The target is an oxidative damage protection protein from Pseudomonadota. The site spans a proline-rich loop, a second loop bearing a leucine, and parts of the neighbouring helices.

Target sequence: MHTKIMCQHLGSLQTRFDEPPYPGKIGKVVLQYISQEAWQLWLEEQTKLINENRLSPLEHDDRKQLEQKLIHYLGLAGYLDEIQQK

The binder is an antibody Fv that starts as: VH: QVQLVQSGAEVKKPGSSVKVSCKASGGILRNFYYSWVRQAPGQGLEWMGGIVLLLDKINYAQKFQGRVTITADESTSTAYMELSSLRSEDTAVYYCARGDPQTRFAYFWGQGTLVTVSS VL: DIQMTQSPSSLSASVGDRVTITCRASQSTSLPVNWYQQKPGKAPKLLIYATDELQSGVPSRFSGSGSGTDFTLTISSLQPEDFATYYCQQITESPTTFGQGTKVEIK

Modelled complex:
Amino acid sequence: MHTKIMCQHLGSLQTRFDEPPYPGKIGKVVLQYISQEAWQLWLEEQTKLINENRLSPLEHDDRKQLEQKLIHYLGLAGYLDEIQQK
Amino acid sequence: QVQLVQSGAEVKKPGSSVKVSCKASGGILRNFYYSWVRQAPGQGLEWMGGIVLLLDKINYAQKFQGRVTITADESTSTAYMELSSLRSEDTAVYYCARGDPQTRFAYFWGQGTLVTVSS
Amino acid sequence: DIQMTQSPSSLSASVGDRVTITCRASQSTSLPVNWYQQKPGKAPKLLIYATDELQSGVPSRFSGSGSGTDFTLTISSLQPEDFATYYCQQITESPTTFGQGTKVEIK
């Protein structure tokens, strides 16, 4: 059976990740605080954002914009600040 | 511990086919990019193709078009790469790698599968 | 196809040295380059993604930079565990391609 986590986005026990679903510091924070179910909702939202705004995820500015949308959508800004201070 | 676990080494004759598996633990298979990269003995890395089920996309390197088939089985969380019409120059370690579905940055790699093609 | 040419192909260095490895694309790219470390008998490990972003768990002595056709991986103070082969990768165009590798050996 899958291990559960209190998902900070969904506010309930949900399925945790065993590995980061995204590289870097964002992936580390998602692994610690965000469930697989919440991540899938973000992936759906990301697809909408890309299509509606004609973004190219590999372009530097568009990738940074999508990362900021990710951080806002999942409520991760505070947790990312904590990692930087450490 | 999360891992991409690949099937074991194989010895094949020229003209035959090989199918390498890559079983992922953790996460939903469709939410990731899975790619296959090979490395001939003493040589560098060569991308063969990749699949993103979420986006319904499969891409192959043109060099392997017609000989390689990449598939995934969500019920077993396993990705597959099949290479047909094997030649001696296909002797290599075959890696699967997992990454972000939109950017395709590959940040986890399987242990590799040695495929030896010899008469 | 975009060819990635690394320089040097190999180098010898001592613990504590600053090491710089370059990667040149055959065409200008506006898109990112990744860097990987590989030790004998092991799979590649992502070090730097998107040209200059450090992967989690990678020491801060590693850094990446570059744009256009010229990209650089820098190890500010080489450690014993850094003796390995390093590869760059462009992901801009299919087929994604790797540099030929740079082997870093102990002096």

Numbering is sequential along each chain, not by an antibody scheme. Binder residues are labelled heavy or light; all others are the target's. Every structure and binding outcome here is a computed prediction, with nothing measured experimentally.

## Step 1: heavy 100, light 31

Swapping D to Y at heavy position 100 and L to N at light position 31 comes out far behind the start in the prediction. Heavy D100 originally rests against Y22, and light L31 against L58 and E59. The variant cannot be placed reliably, so its contacts are unknown. Crowding near Y22 or losing a nonpolar partner for L58 could be responsible.

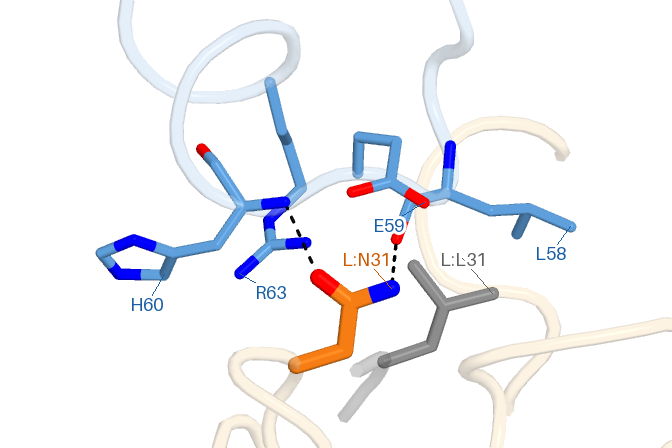
L to N at light position 31 near target L58 and E59, with the old side chain gray, the new one orange and target residues blue. Throughout, dashed lines are the polar contacts of just the one model drawn; a bond that most other predictions lack is treated as absent in the text.

## Step 2: heavy 108, light 30 and 49

F to Y at heavy position 108, S to Y at light 30 and Y to N at light 49 together fall far behind in the prediction. Beforehand, heavy F108 meets E19 and P20, light S30 grazes E59, and light Y49 covers P23 and G24. No dependable complex emerges. Asparagine may be a poor substitute for a ring lying against proline.

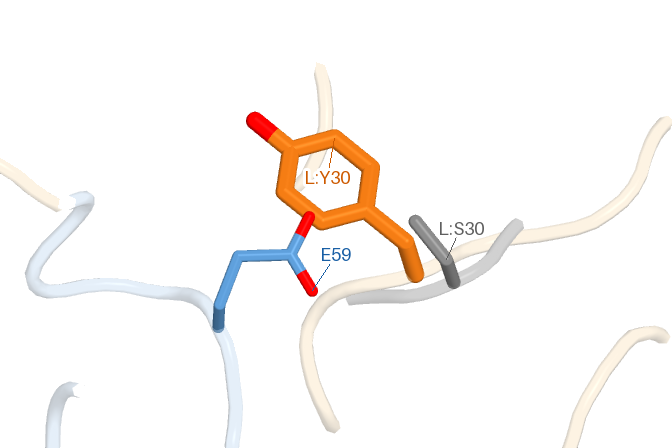
S to Y at light position 30 beside target E59, overlaid on the earlier pose.

## Step 3: heavy 28 and 100, light 49

With I to V at heavy position 28, D to F at heavy 100 and Y to H at light 49, the design comes out far behind. Heavy I28 only brushes Q36 and Q40, so suspicion falls more on the other swaps, which alter the partners of Y22, P23 and G24. The new pose is too uncertain to confirm this.

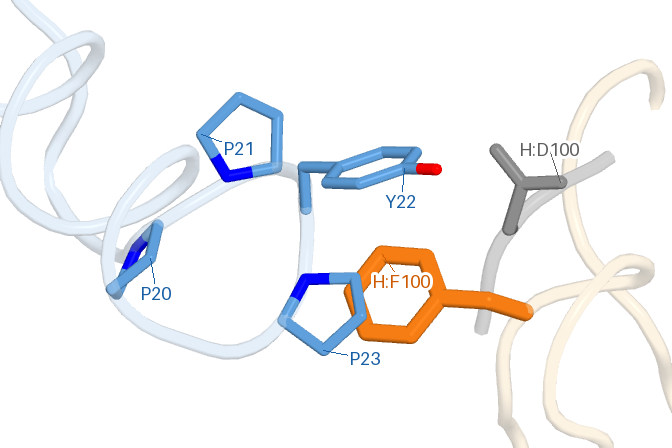
D to F at heavy position 100, with target P20 through P23.

## Step 4: heavy 32 and 108

Changing F to L at heavy position 32 and F to S at heavy 108 leaves the design far behind in the prediction. The original rings lie against P21 and against E19 and P20, respectively. Removing both plausibly leaves too little surface for this loop, though the variant has no trustworthy pose to inspect.

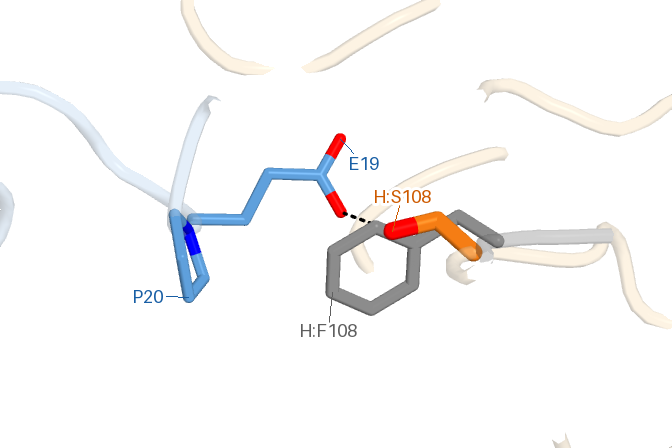
F to S at heavy position 108, with target E19 and P20.

## Step 5: heavy 98, 103 and 107

The heavy chain takes R to K at position 98, T to W at 103 and Y to W at 107, and comes out far behind. In the start, heavy R98 skims E19 and heavy T103 touches P57 and L58. Heavy Y107 lies along P21, Y22 and P23 and hydrogen-bonds to the P21 backbone. Two tryptophans may overfill this space, but their placement is unresolved.

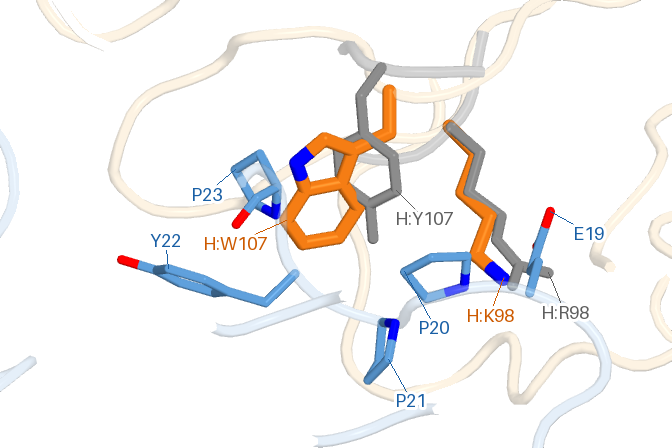
Y to W at heavy position 107 and R to K at heavy 98, overlaid on the earlier pose beside target E19 through P23.

## Step 6: heavy 27 and 108

G to N at heavy position 27 with F to M at heavy 108 comes out ahead in the prediction, replacing the start as the best design so far. Heavy N27 lightly reaches H2, F17 and Q36, where glycine grazed only Q36. Heavy M108 keeps E19 but releases P20.

Elsewhere, heavy Y107 gains a hydrogen bond to the P20 backbone and heavy F105 meets R63, while light L31 loses E59. Flexible methionine may let its neighbours settle, but neither swap is tested alone.

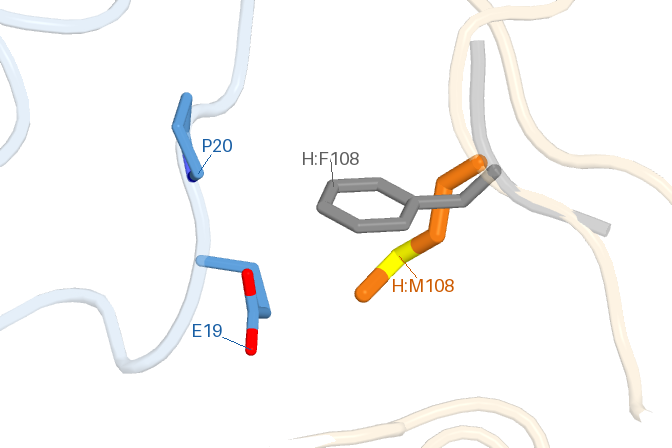
F to M at heavy position 108, with target E19 and P20.

## Step 7: heavy 54 and 108, light 91

L to A at heavy position 54, M to Y at heavy 108 and I to M at light 91 come out about level with the best design so far, and are not kept. Heavy A54 loses the leucine's contact with L43, while heavy Y108 still meets E19 and light M91 still meets L58.

Heavy N27 gains a hydrogen bond to the D18 backbone, heavy I28 packs against Q36 and bonds to it through its own backbone, and heavy F105 leaves R63. These changes may cancel. Tyrosine at heavy 108 appears tolerable, pointing toward the light swaps in step 2.

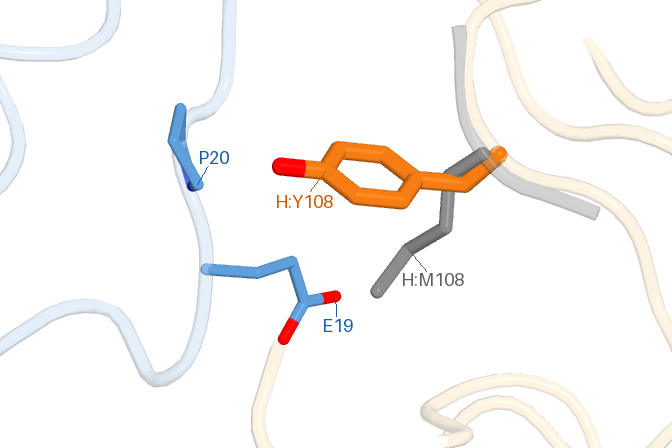
M to Y at heavy position 108, with target E19 and P20.

## Step 8: heavy 98 and 105

After R to L at heavy position 98 and F to Y at heavy 105, the prediction puts the design far behind. Heavy R98 had been hydrogen-bonding to the P20 backbone, which a leucine side chain cannot do. Heavy F105 had rested on L58 and R63, where an added hydroxyl might fit poorly. No credible pose distinguishes these explanations.

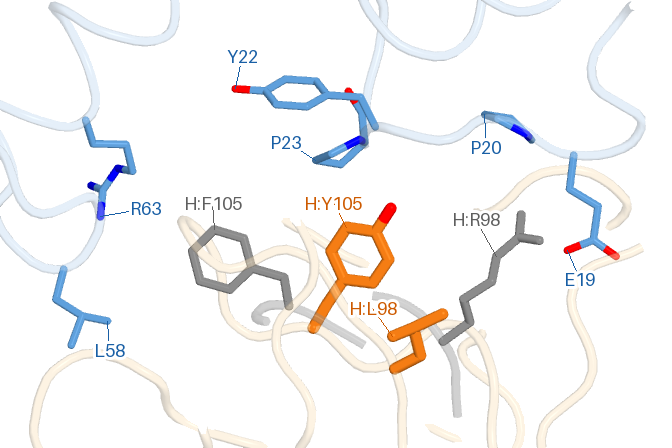
F to Y at heavy position 105 and R to L at heavy 98, with target residues including P20, L58 and R63.

## Step 9: heavy 32 and 107, light 53

A variant with F to R at heavy position 32, Y to R at heavy 107 and E to P at light 53 comes out far behind. Charged chains replace two rings that lay against P21, and proline removes the light E53 salt bridges to R63 and K64. Either change could explain why no convincing complex is predicted.

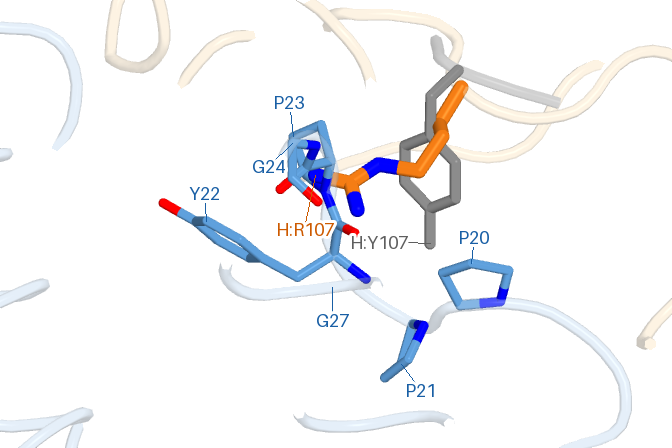
Y to R at heavy position 107, overlaid on the earlier pose near target P20 through G24.

## Step 10: heavy 27 and 107

N to G at heavy position 27 and Y to P at heavy 107 land far behind in the prediction. Glycine gives up a side chain with only faint contacts. Proline removes the aromatic ring along P21 through P23, with its two hydrogen bonds, and may distort the binder's loop. That seems the likelier cost, although the new arrangement is uncertain.

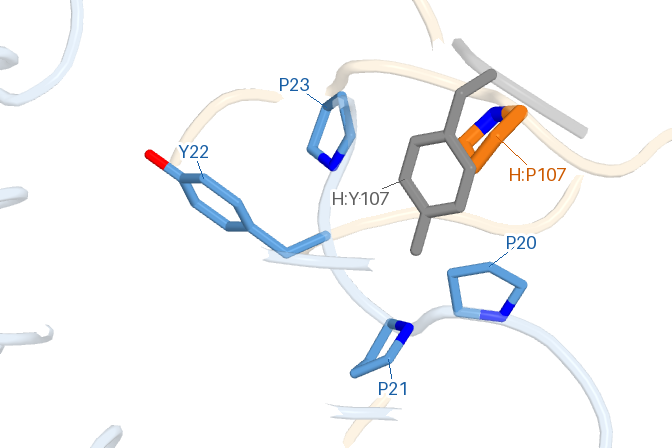
Y to P at heavy position 107, with target P20 through P23.

## Step 11: heavy 100 and 107

Pairing D to S at heavy position 100 with Y to H at heavy 107 comes out far behind. Both original residues touch Y22, and their smaller replacements may cover the proline-rich loop less well. Without a reliable pose, their effects cannot be separated.

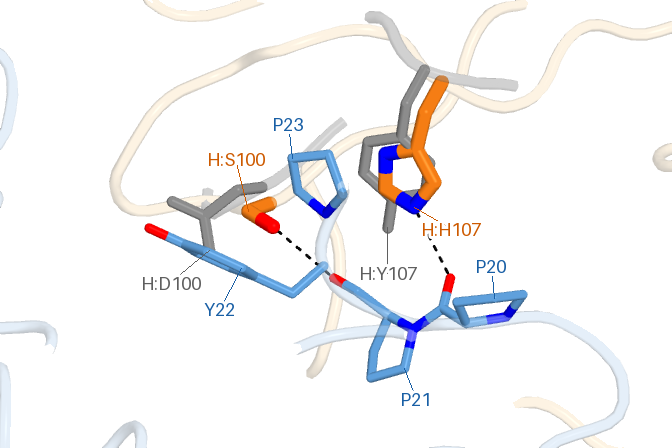
Y to H at heavy position 107 and D to S at heavy 100, with target P20 through P23.

## Step 12: heavy 28, 102 and 107

The heavy chain takes I to T at position 28, Q to F at 102 and Y to F at 107, and comes out ahead in the prediction. All three are carried forward. Heavy T28 grazes Q36, as isoleucine did. Heavy F102 keeps I50 and P57 and adds Q46 and T47, suggesting that a ring fills this partly nonpolar patch better.

Heavy F107 still lies along P21 through P23 but loses both hydrogen bonds, so the hydroxyl appears dispensable here. Heavy V2 gains D18 and light L31 regains E59, while heavy R98 loses its bond to P20 and heavy F105 leaves R63.

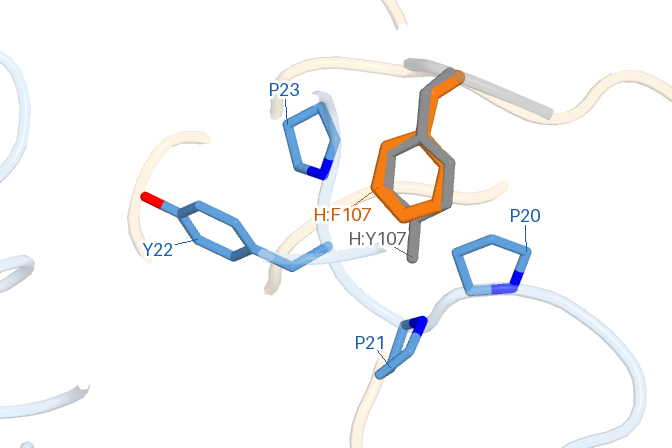
Y to F at heavy position 107, with target P20 through P23.

## Step 13: heavy 32 and 100, light 49

F to Y at heavy position 32, D to L at heavy 100 and Y to S at light 49 come out far behind the best design so far. The original residues together cover P21 through G24, and the variant finds no well-defined placement. Losing the light-chain ring or altering the fit around P21 and Y22 may be the cause.

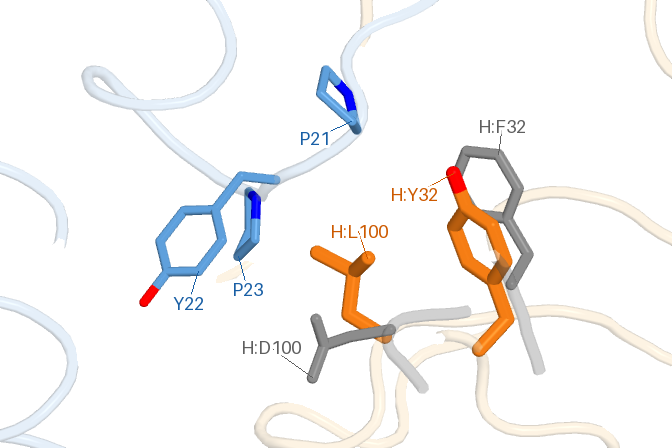
D to L at heavy position 100 and F to Y at heavy 32, with target P21, Y22 and P23.

## Step 14: heavy 29, light 95

With L to F at heavy position 29 and P to S at light 95, the design comes out ahead in the prediction, and both swaps are kept. Neither position steadily touches the target before or after, so direct contacts do not explain the gain.

A shift in loop shape might: heavy N27 now hydrogen-bonds to the backbones of D18 and E19, and the heavy T28 backbone bonds to Q36. Meanwhile heavy T103 loses L58, and light E53 loses its salt bridge to R63.

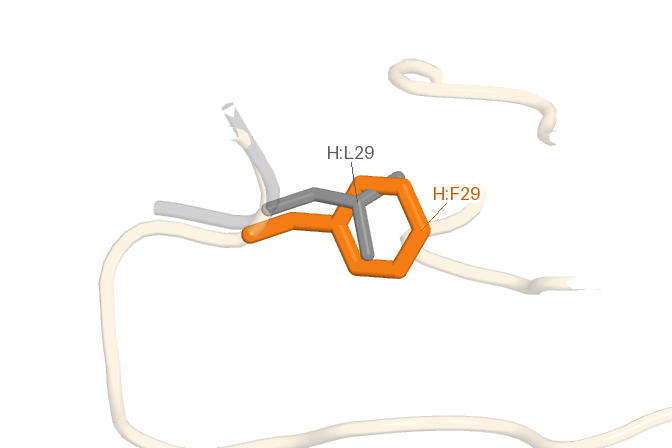
L to F at heavy position 29, with no target residue near enough to draw.

## Step 15: heavy 102, light 31

Swapping F to K at heavy position 102 and L to T at light 31 comes out behind in the prediction, and neither is kept. Heavy K102 retains Q46, I50 and P57 and adds hydrogen bonds to Q46 and T47, but lacks the contact the ring by now makes with L43. Light T31 keeps L58 and loses E59. Heavy L54 also leaves L43, while light A50 gains R63. The new bonds apparently do not repay the lost packing.

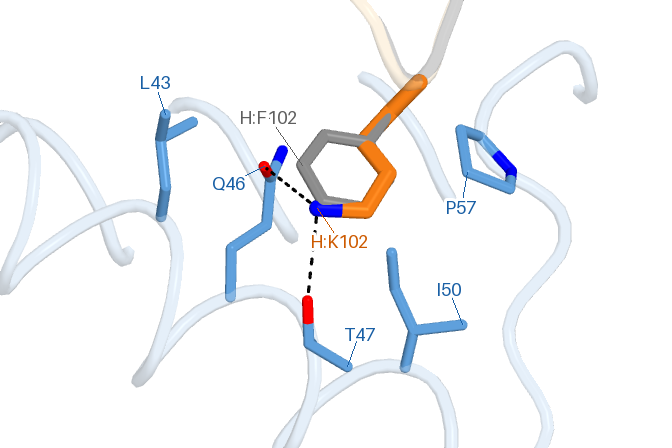
F to K at heavy position 102, with target L43, Q46, T47, I50 and P57.

## What the predictions favor

The overall best is the step 14 design, which comes out far ahead of the start in the prediction. It carries heavy N27, T28, F29, F102, F107 and M108, plus light S95.

Final sequence: VH: QVQLVQSGAEVKKPGSSVKVSCKASGNTFRNFYYSWVRQAPGQGLEWMGGIVLLLDKINYAQKFQGRVTITADESTSTAYMELSSLRSEDTAVYYCARGDPFTRFAFMWGQGTLVTVSS VL: DIQMTQSPSSLSASVGDRVTITCRASQSTSLPVNWYQQKPGKAPKLLIYATDELQSGVPSRFSGSGSGTDFTLTISSLQPEDFATYYCQQITESSTTFGQGTKVEIK

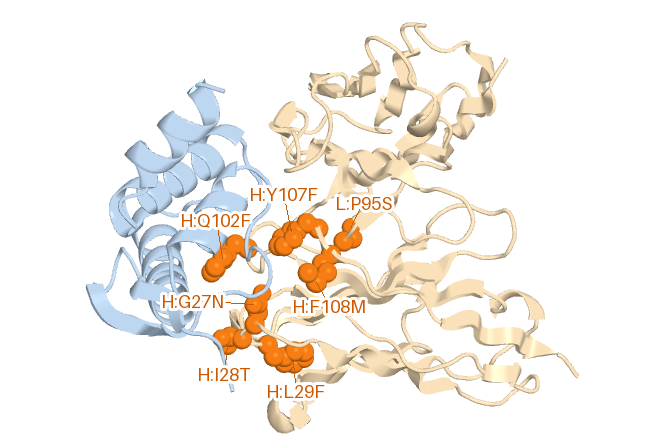
The final complex, with the target pale blue, the binder pale orange and side chains that differ from the start as orange spheres.

The predictions favor aromatic rings against P21 through G24, supplied by heavy F32, heavy F107 (or tyrosine) and light Y49, with heavy D100 beside Y22. They also favor nonpolar cover for the second patch: heavy F102 against L43, I50 and P57, and heavy F105 with light L31, P32 and I91 around L58. At the edges, polar partners suit the model, with heavy N27 bonding to the D18 and E19 backbones, heavy T28 to Q36, and light E53 pairing with K64. Heavy 108 accommodates methionine, phenylalanine or tyrosine.

The predictions argue against trading the central rings for small or charged side chains. Every variant that changes heavy F32, R98 or D100, or light Y49, falls far behind, as does each with W, R, P or H at heavy 107. Because swaps always come in groups, these preferences for individual positions remain inferences.